A small helical binder has to solve two chemical problems at once on the bacterial transcription elongation factor GreA. It must cover nonpolar surface closely enough to displace water, and it must offer partners to the charged and polar groups that it buries along the way.

Target sequence: MKKPVYLTPEGLKRLQDELNHLKTVKRQEISQDFEQALEEGDLRENAGYDEARRAMWQNEARIAQLEDLLSRAVVVEGNGTFETVALGCQVELETEAGERLSLSIVGSHEADIFSGKISDESPLGQALLGKKVGDVVEIKGKRGAQVYTILEIKPL

Starting binder sequence: SSFITRILYLLRIMLIDYEQSDEEENPEEIVMQVRKVLREIKRYRGSEELKKEIRKVEDELDDIIEDQ

Predicted starting complex, target first:
Amino acid sequence: MKKPVYLTPEGLKRLQDELNHLKTVKRQEISQDFEQALEEGDLRENAGYDEARRAMWQNEARIAQLEDLLSRAVVVEGNGTFETVALGCQVELETEAGERLSLSIVGSHEADIFSGKISDESPLGQALLGKKVGDVVEIKGKRGAQVYTILEIKPL
Amino acid sequence: SSFITRILYLLRIMLIDYEQSDEEENPEEIVMQVRKVLREIKRYRGSEELKKEIRKVEDELDDIIEDQ
């Protein structure tokens, strides 16, 4: 059973436009790069060929990711925020030191901590789900706890 | 900077997530990822506050290594 991804109408359009661009303009560019590489000699040591191949794989991977996201999309209209944290939300947190941290709650296959995308199955993701603005969440490790306050909840 | 501080908080979140996992598998990968990011961060001239935050990440990482 697929988990929903909540998007604004503007977010949906951005992702649809990116998908269309990757499937049309970007694919054509990569095809042209292959044609240029093939006009050269030994393909086994051709940097242009290797770059085109890598670009193709990256492009097709992004297309698959976007198609999956869009198949799970639930459009949330309006200019408001979510009342509670759910899958597909972006949350603004405040640390004990007063620093702001922006995180997105995503499915585990989309998680990338360095992009600020945490899994809904992670300890912090689980602690955030269902919480409201002003709530305090805590994650406990073996060496102590970290405490966060939810400042804002908004769609991706 | 604010960007570097954000990365340090994200690293600590990742380490705590590993510590809370009932599956204490593959610490080598987490150690390698954290060390790589810390190496890049240390290339920047930082305040004493930033150095303290880096130390917190290093201590958490060392604790994970010692528990193995």

All structures and binding effects here were computed, and none is an experimental finding. Residues numbered up to 68 below belong to the three-helix binder, and those with higher numbers to the target. The starting design had no reliably predicted binding mode.

## Variant 1: Ile13Asp/Gln33Lys

The Ile13Asp/Gln33Lys variant probably bound far better than the starting design. A defined complex appeared, with Asp13 in helix 1 resting against target Pro123 and Leu124 and hydrogen bonding to the Leu124 backbone. A short carboxylate suits the exposed backbone NH groups near the start of a helix, which isoleucine cannot satisfy. Lys33 in helix 2 made no lasting contact, so Asp13 was the likelier cause, though it was not tested alone. This became the working design.

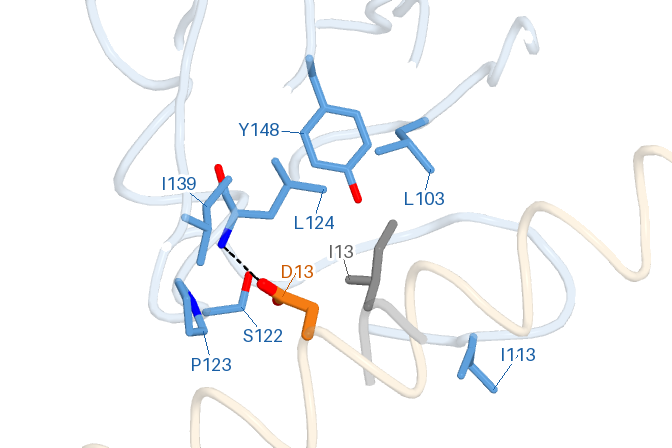
Ile13Asp near target Ser122, Pro123 and Leu124, with the old side chain gray, the new one orange and target residues blue. Throughout, dashed lines are the polar contacts of just the one model drawn; the text follows the consensus of the predictions, so the two can differ.

## Variant 2: Thr5Arg/Asp63Ser

Given Thr5Arg/Asp63Ser, the model expected greatly diminished binding. Thr5 in helix 1 had touched target Glu99, and Asp63 in helix 3 had formed a salt bridge with Arg143. Neither replacement held a contact, and the binder shifted. Serine could not preserve the charge pair, and arginine found no steady partner in Glu99.

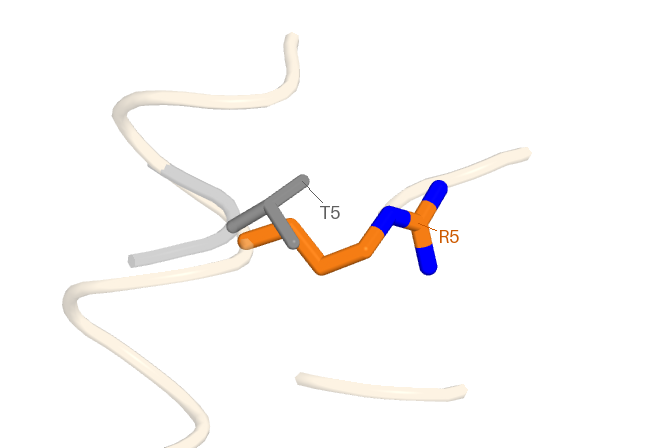
Thr5Arg, with the old binder laid onto the new pose and no target residue close enough to draw.

## Variant 3: Glu19Gln/Glu40Arg

The short version for Glu19Gln/Glu40Arg was likely much worse binding. Glu19 in helix 1 had lain against target Lys142 and hydrogen bonded to its backbone, while Glu40 in helix 2 had leaned on Phe114. No dependable pose remained. Removing two negative charges and adding a positive one may have suited the basic Lys142–Arg143 loop poorly.

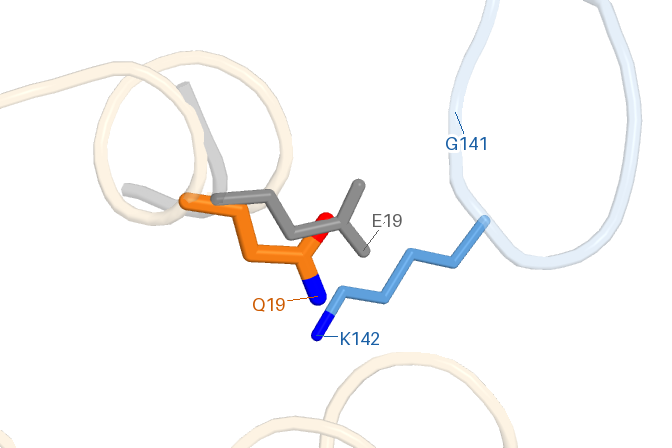
Glu19Gln beside target Gly141 and Lys142.

## Variant 4: Leu10Tyr/Asp59Asn

Given Leu10Tyr/Asp59Asn, the variant was expected to fall far short of the working design. Leu10 in helix 1 had nestled among target Leu103, Ile113 and Ile118, whereas Asp59 in helix 3 only grazed Arg143. The model could no longer place the binder with confidence, plausibly because tyrosine was too large or too polar for this aliphatic patch.

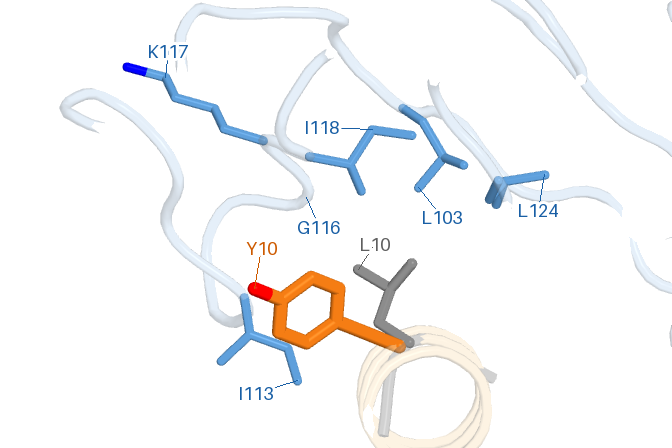
Leu10Tyr, laid onto the earlier pose, among target Leu103, Ile113 and Ile118.

## Variant 5: Leu10Phe/Asp59Asn

Once Leu10Phe/Asp59Asn was introduced, the design became a much weaker binder in prediction, again without a defined complex. Phenylalanine lacks tyrosine's hydroxyl, so ring bulk looked a better explanation than polarity alone. The shared Asp59Asn substitution could not be excluded.

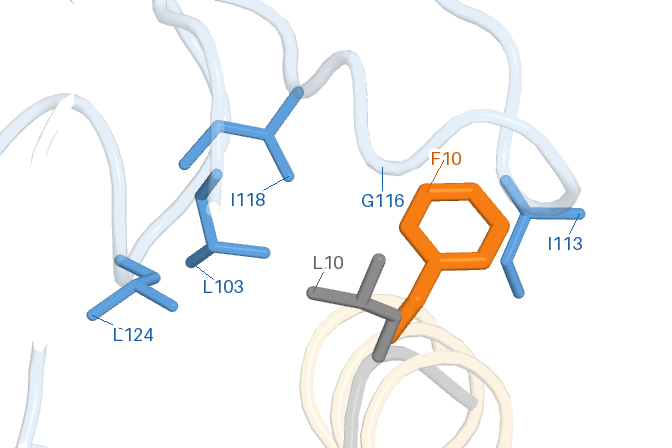
Leu10Phe, laid onto the earlier pose, among target Leu103, Ile113 and Ile118.

## Variant 6: Phe3Ile/Val37Met

The Phe3Ile/Val37Met variant's predicted affinity was far lower than the working design's. In helix 1, Ile3 only brushed target Phe114, which Phe3 had packed against. In helix 2, Met37 kept valine's contact with Phe114 but lost Ile113, as did binder Leu11. New contacts from Met14 to Ile113 and Asp67 to Lys142 apparently could not offset the disturbed hydrophobic fit.

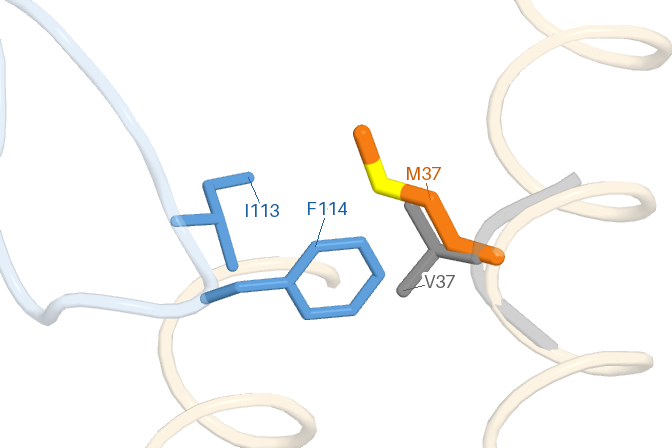
Val37Met beside target Ile113 and Phe114.

## Variant 7: Arg6Met/Asp59Lys

The Arg6Met/Asp59Lys variant probably bound about as well as the working design. Met6 in helix 1 kept arginine's packing against target Leu103 and Gly116 but gave up hydrogen bonds to the Ser102 and Phe114 backbones, suggesting that the side chain's nonpolar length could suffice. Lys59 lost the marginal Arg143 contact. That tolerance of a charge reversal pointed toward position 10 as the trouble in variants 4 and 5. Neither substitution was kept.

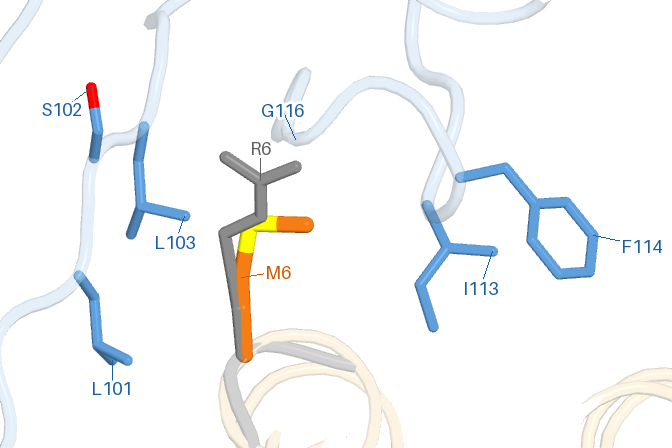
Arg6Met, with the old binder laid onto the new pose, near target Ser102, Leu103, Phe114 and Gly116.

## Variant 8: Val37Trp/Glu60Gln

Given Val37Trp/Glu60Gln, the model expected sharply diminished binding, and it found no convincing pose. Tryptophan may have crowded target Ile113 and Phe114, where valine had fitted. Glutamine also removed the charge behind the salt bridge from Glu60, in helix 3, to Arg143. Either could have been responsible.

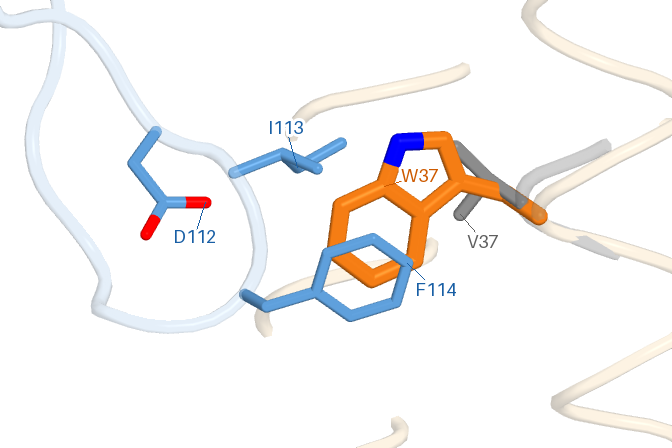
Val37Trp, laid onto the earlier pose, beside target Ile113 and Phe114.

## Variant 9: Phe3Met/Arg6Gln

The short version for Phe3Met/Arg6Gln was likely no change in binding. Gln6 retained the Ser102 backbone hydrogen bond and Leu103 packing, gaining target Leu101 while losing Phe114 and Gly116. Met3 scarcely reached Phe114, so that aromatic contact seemed dispensable, making Val37Met the stronger suspect in variant 6. The working design stayed as it was.

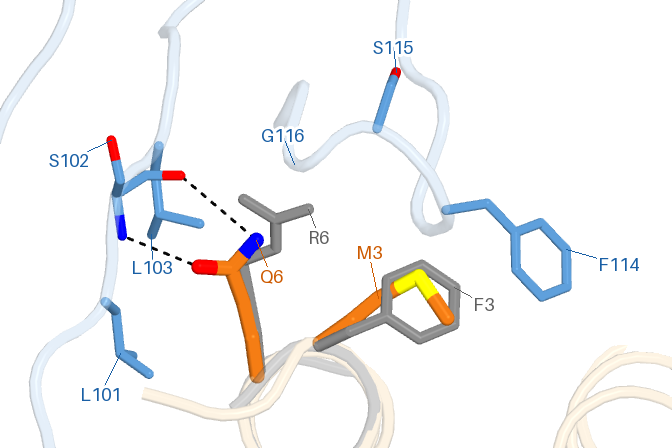
Arg6Gln and Phe3Met near target Leu101, Ser102, Leu103 and Phe114.

## Variant 10: Ile7Met/Leu10Gln

Given Ile7Met/Leu10Gln, the variant was expected to bind far less well than the working design. Both helix 1 positions kept their neighbors: target Ile113 and Phe114 for Met7, and Leu103, Ile113 and Ile118 for Gln10. Nearby hydrogen bonds rearranged, and the Phe3–Phe114 and Ile16–Lys140 contacts disappeared. Burying a polar amide among hydrocarbons probably carried a cost despite the preserved packing, although Met7 may have contributed.

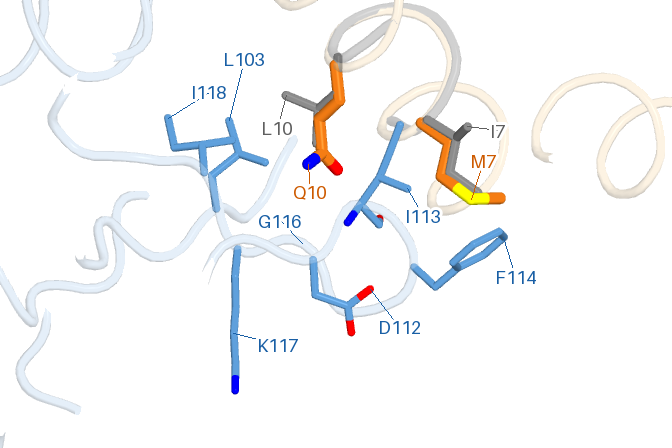
Leu10Gln and Ile7Met against target Leu103, Ile113, Phe114 and Ile118.

## Variant 11: Tyr9Ser/Asp13Met

Once Tyr9Ser/Asp13Met was introduced, the design became a far weaker binder in the model. Tyr9 in helix 1 had spanned target Thr95, Glu99, Leu101, Gln146 and Tyr148, while serine kept only a Glu99 hydrogen bond and Leu101 contact. Met13 reached Leu101, Leu103, Leu124 and Tyr148 but could not reproduce the Leu124 backbone hydrogen bond. The binder shifted, and the new nonpolar contacts seemingly failed to replace those anchors.

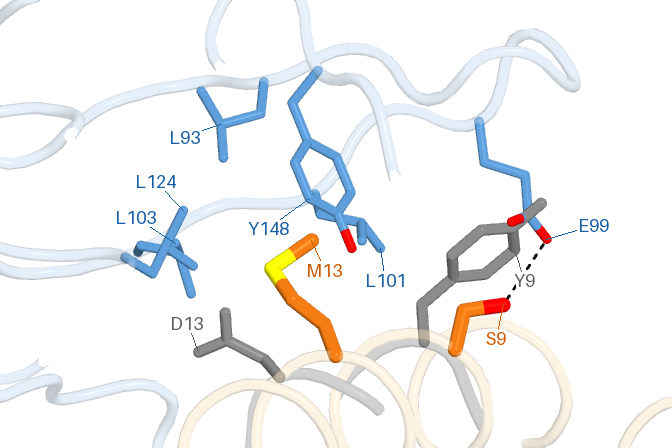
Asp13Met and Tyr9Ser, with the old binder laid onto the new pose, near target Glu99, Leu101, Leu124 and Tyr148.

## Variant 12: Asp17His/Glu53Arg

The Asp17His/Glu53Arg variant's affinity was seemingly higher than the working design's, according to the model. His17 in helix 1 lay against target Pro123 as aspartate had, but removed a negative charge near Glu121. Arg53 in helix 3 formed a salt bridge with Glu99, where glutamate had made no lasting contact. Asp13 gained a hydrogen bond to Ser122, while Gln20 lost one to the Lys140 backbone. Better charge matching plausibly explained the gain, though neither substitution was isolated. Both entered the working design.

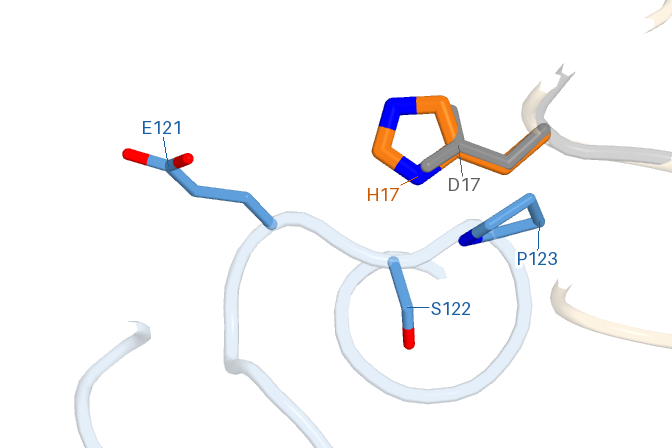
Asp17His beside target Glu121, Ser122 and Pro123.

## Variant 13: Glu25Phe/Val37Ala

The Glu25Phe/Val37Ala variant probably bound much worse than the new working design. Loop position 25 stayed clear of the target, while Ala37 kept Phe114 but no longer reached Ile113. The Arg6–Phe114 and Tyr9–Thr95 hydrogen bonds and the Glu60–Arg143 salt bridge also vanished. Alongside the methionine and tryptophan variants, this suggested a need for valine's particular size and shape.

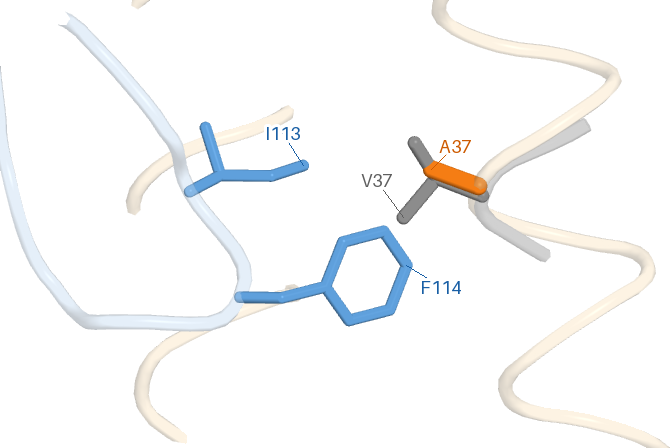
Val37Ala beside target Ile113 and Phe114.

## Variant 14: Arg6Lys/Asp13Gln

Given Arg6Lys/Asp13Gln, the model expected severely diminished binding and gave no reliable complex. Position 6 had already tolerated methionine and glutamine, so suspicion fell on Gln13. Longer and neutral, it may have been unable to reproduce aspartate's hydrogen bonds to target Ser122 and the Leu124 backbone.

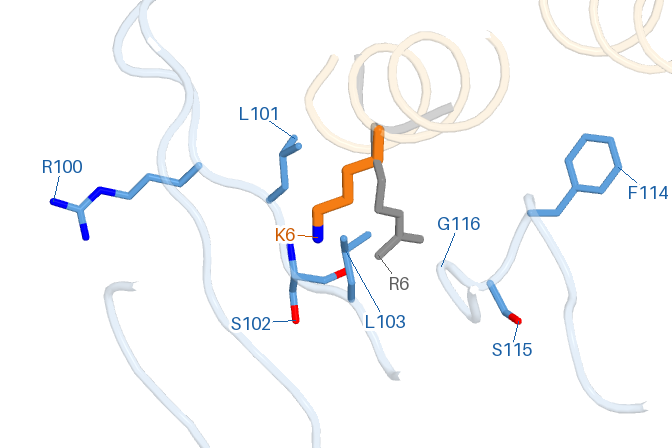
Arg6Lys, laid onto the earlier pose, near target Ser102, Leu103, Phe114 and Gly116.

## Variant 15: Asn26Glu/Ile64Thr

The short version for Asn26Glu/Ile64Thr was likely much worse binding, with no trustworthy pose. Neither Asn26 in the loop nor Ile64 in helix 3 had steadily touched the target, so contacts did not explain this. An effect on the binder's own fold was possible.

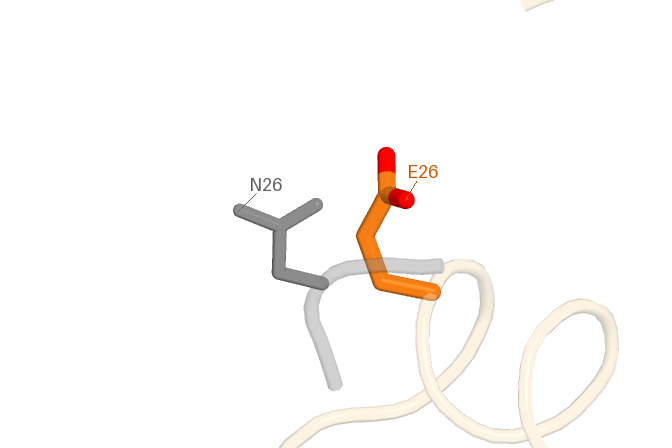
Asn26Glu, laid onto the earlier pose, with no target residue close enough to draw.

## Variant 16: Leu11Tyr/Glu60Ala

Given Leu11Tyr/Glu60Ala, the variant was expected to bind much more weakly than the working design, and its placement became uncertain. Leu11 in helix 1 had contacted target Ile113, where a ring may have fitted badly. Alanine could provide neither Glu60's packing against Arg143 nor its salt bridge.

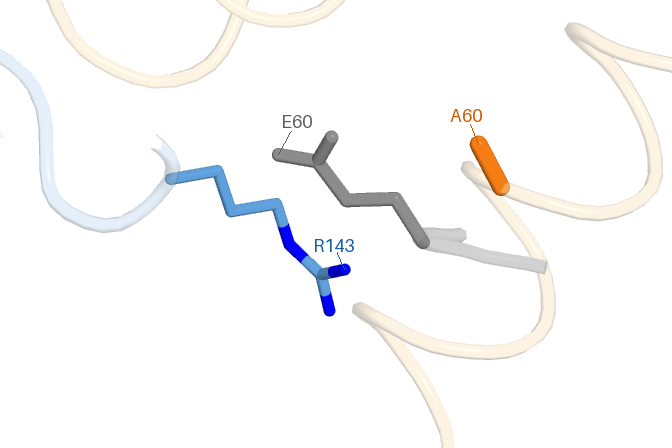
Glu60Ala, laid onto the earlier pose, near target Arg143.

## Variant 17: Ile7Val/Asp13Leu

Once Ile7Val/Asp13Leu was introduced, the design became a much weaker predicted binder with no settled pose. Valine shortened a side chain that had covered target Ile113 and Phe114. Leucine resembles aspartate in shape but cannot hydrogen bond through its side chain to Ser122 or Leu124, which again suggested that position 13 needed the carboxylate.

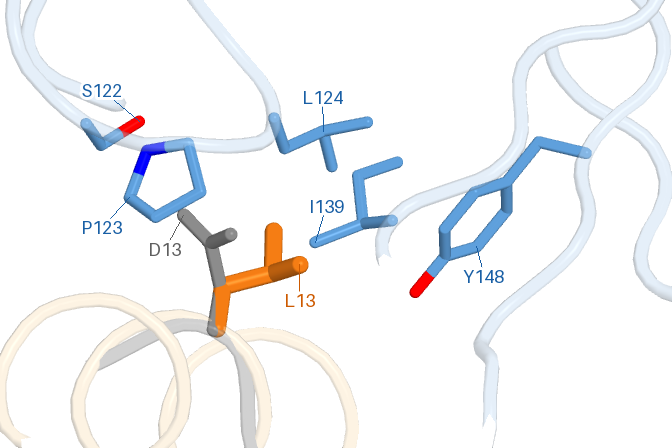
Asp13Leu, laid onto the earlier pose, near target Ser122, Pro123 and Leu124.

## Variant 18: Tyr9Phe/Glu40Phe

The Tyr9Phe/Glu40Phe variant's modelled affinity was lower than the working design's. Phe9 still packed against target Thr95, Leu101 and Tyr148 but lost Glu99 and both hydrogen bonds, to Thr95 and Glu99. Phe40 touched Phe114 as glutamate had, while the Thr5–Glu99 and Val37–Ile113 contacts lapsed. The drop was milder than with Tyr9Ser/Asp13Met, consistent with both ring and hydroxyl contributing.

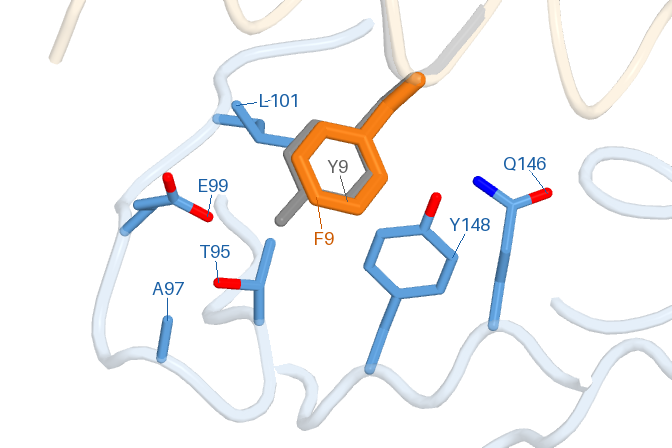
Tyr9Phe among target Thr95, Glu99, Leu101 and Tyr148.

## Variant 19: Tyr9Ala/Leu11His

The Tyr9Ala/Leu11His variant probably bound far worse than the working design. Alanine removed both the ring and the hydroxyl at position 9, and histidine put a polar ring where Leu11 had met target Ile113. No well-defined complex remained, and either change might have accounted for that.

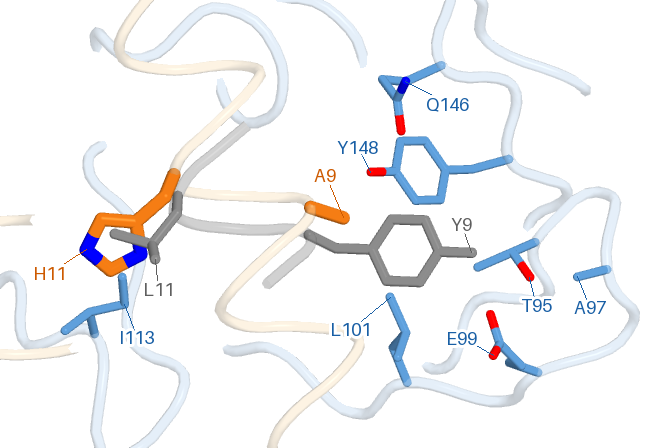
Tyr9Ala and Leu11His, laid onto the earlier pose, near target Glu99, Leu101, Ile113 and Tyr148.

## What the target favored

The best design was variant 12, carrying Ile13Asp/Asp17His/Gln33Lys/Glu53Arg. It had a confidently modelled interface and was predicted to bind far better than the start.

Final binder sequence: SSFITRILYLLRDMLIHYEQSDEEENPEEIVMKVRKVLREIKRYRGSEELKKRIRKVEDELDDIIEDQ

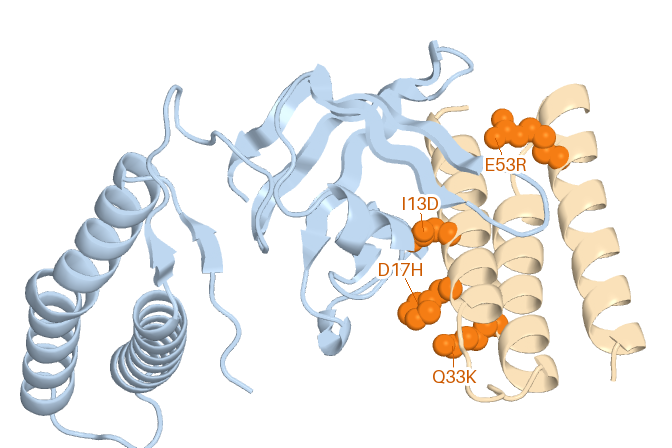
The final complex, with the target pale blue, the binder pale orange and side chains that differ from the start as orange spheres.

Every variant combined two substitutions, so preferences at single positions remained inferences. Helix 1 carried most of the interface. The predictions favored Asp13 for hydrogen bonds to target Ser122 and the Leu124 backbone, and Tyr9 for packing on Leu101 and Tyr148 while bonding to Thr95 and Glu99. They favored aliphatic side chains of the original size at Ile7, Leu10 and Leu11, supported by Val37 from helix 2, over the patch formed by Leu103, Ile113, Phe114 and Ile118.

Around that center they favored matched charges: Arg53 opposite target Glu99, and Glu19, Glu60 and Asp63 toward Lys142 and Arg143, with His17 against Pro123. Positions 3, 6 and 59 tolerated some changes. The predictions argued against rings or polar groups at positions 10 and 11, resizing Val37, replacing Asp13, trimming Tyr9 and neutralizing the acids facing the target's basic loop.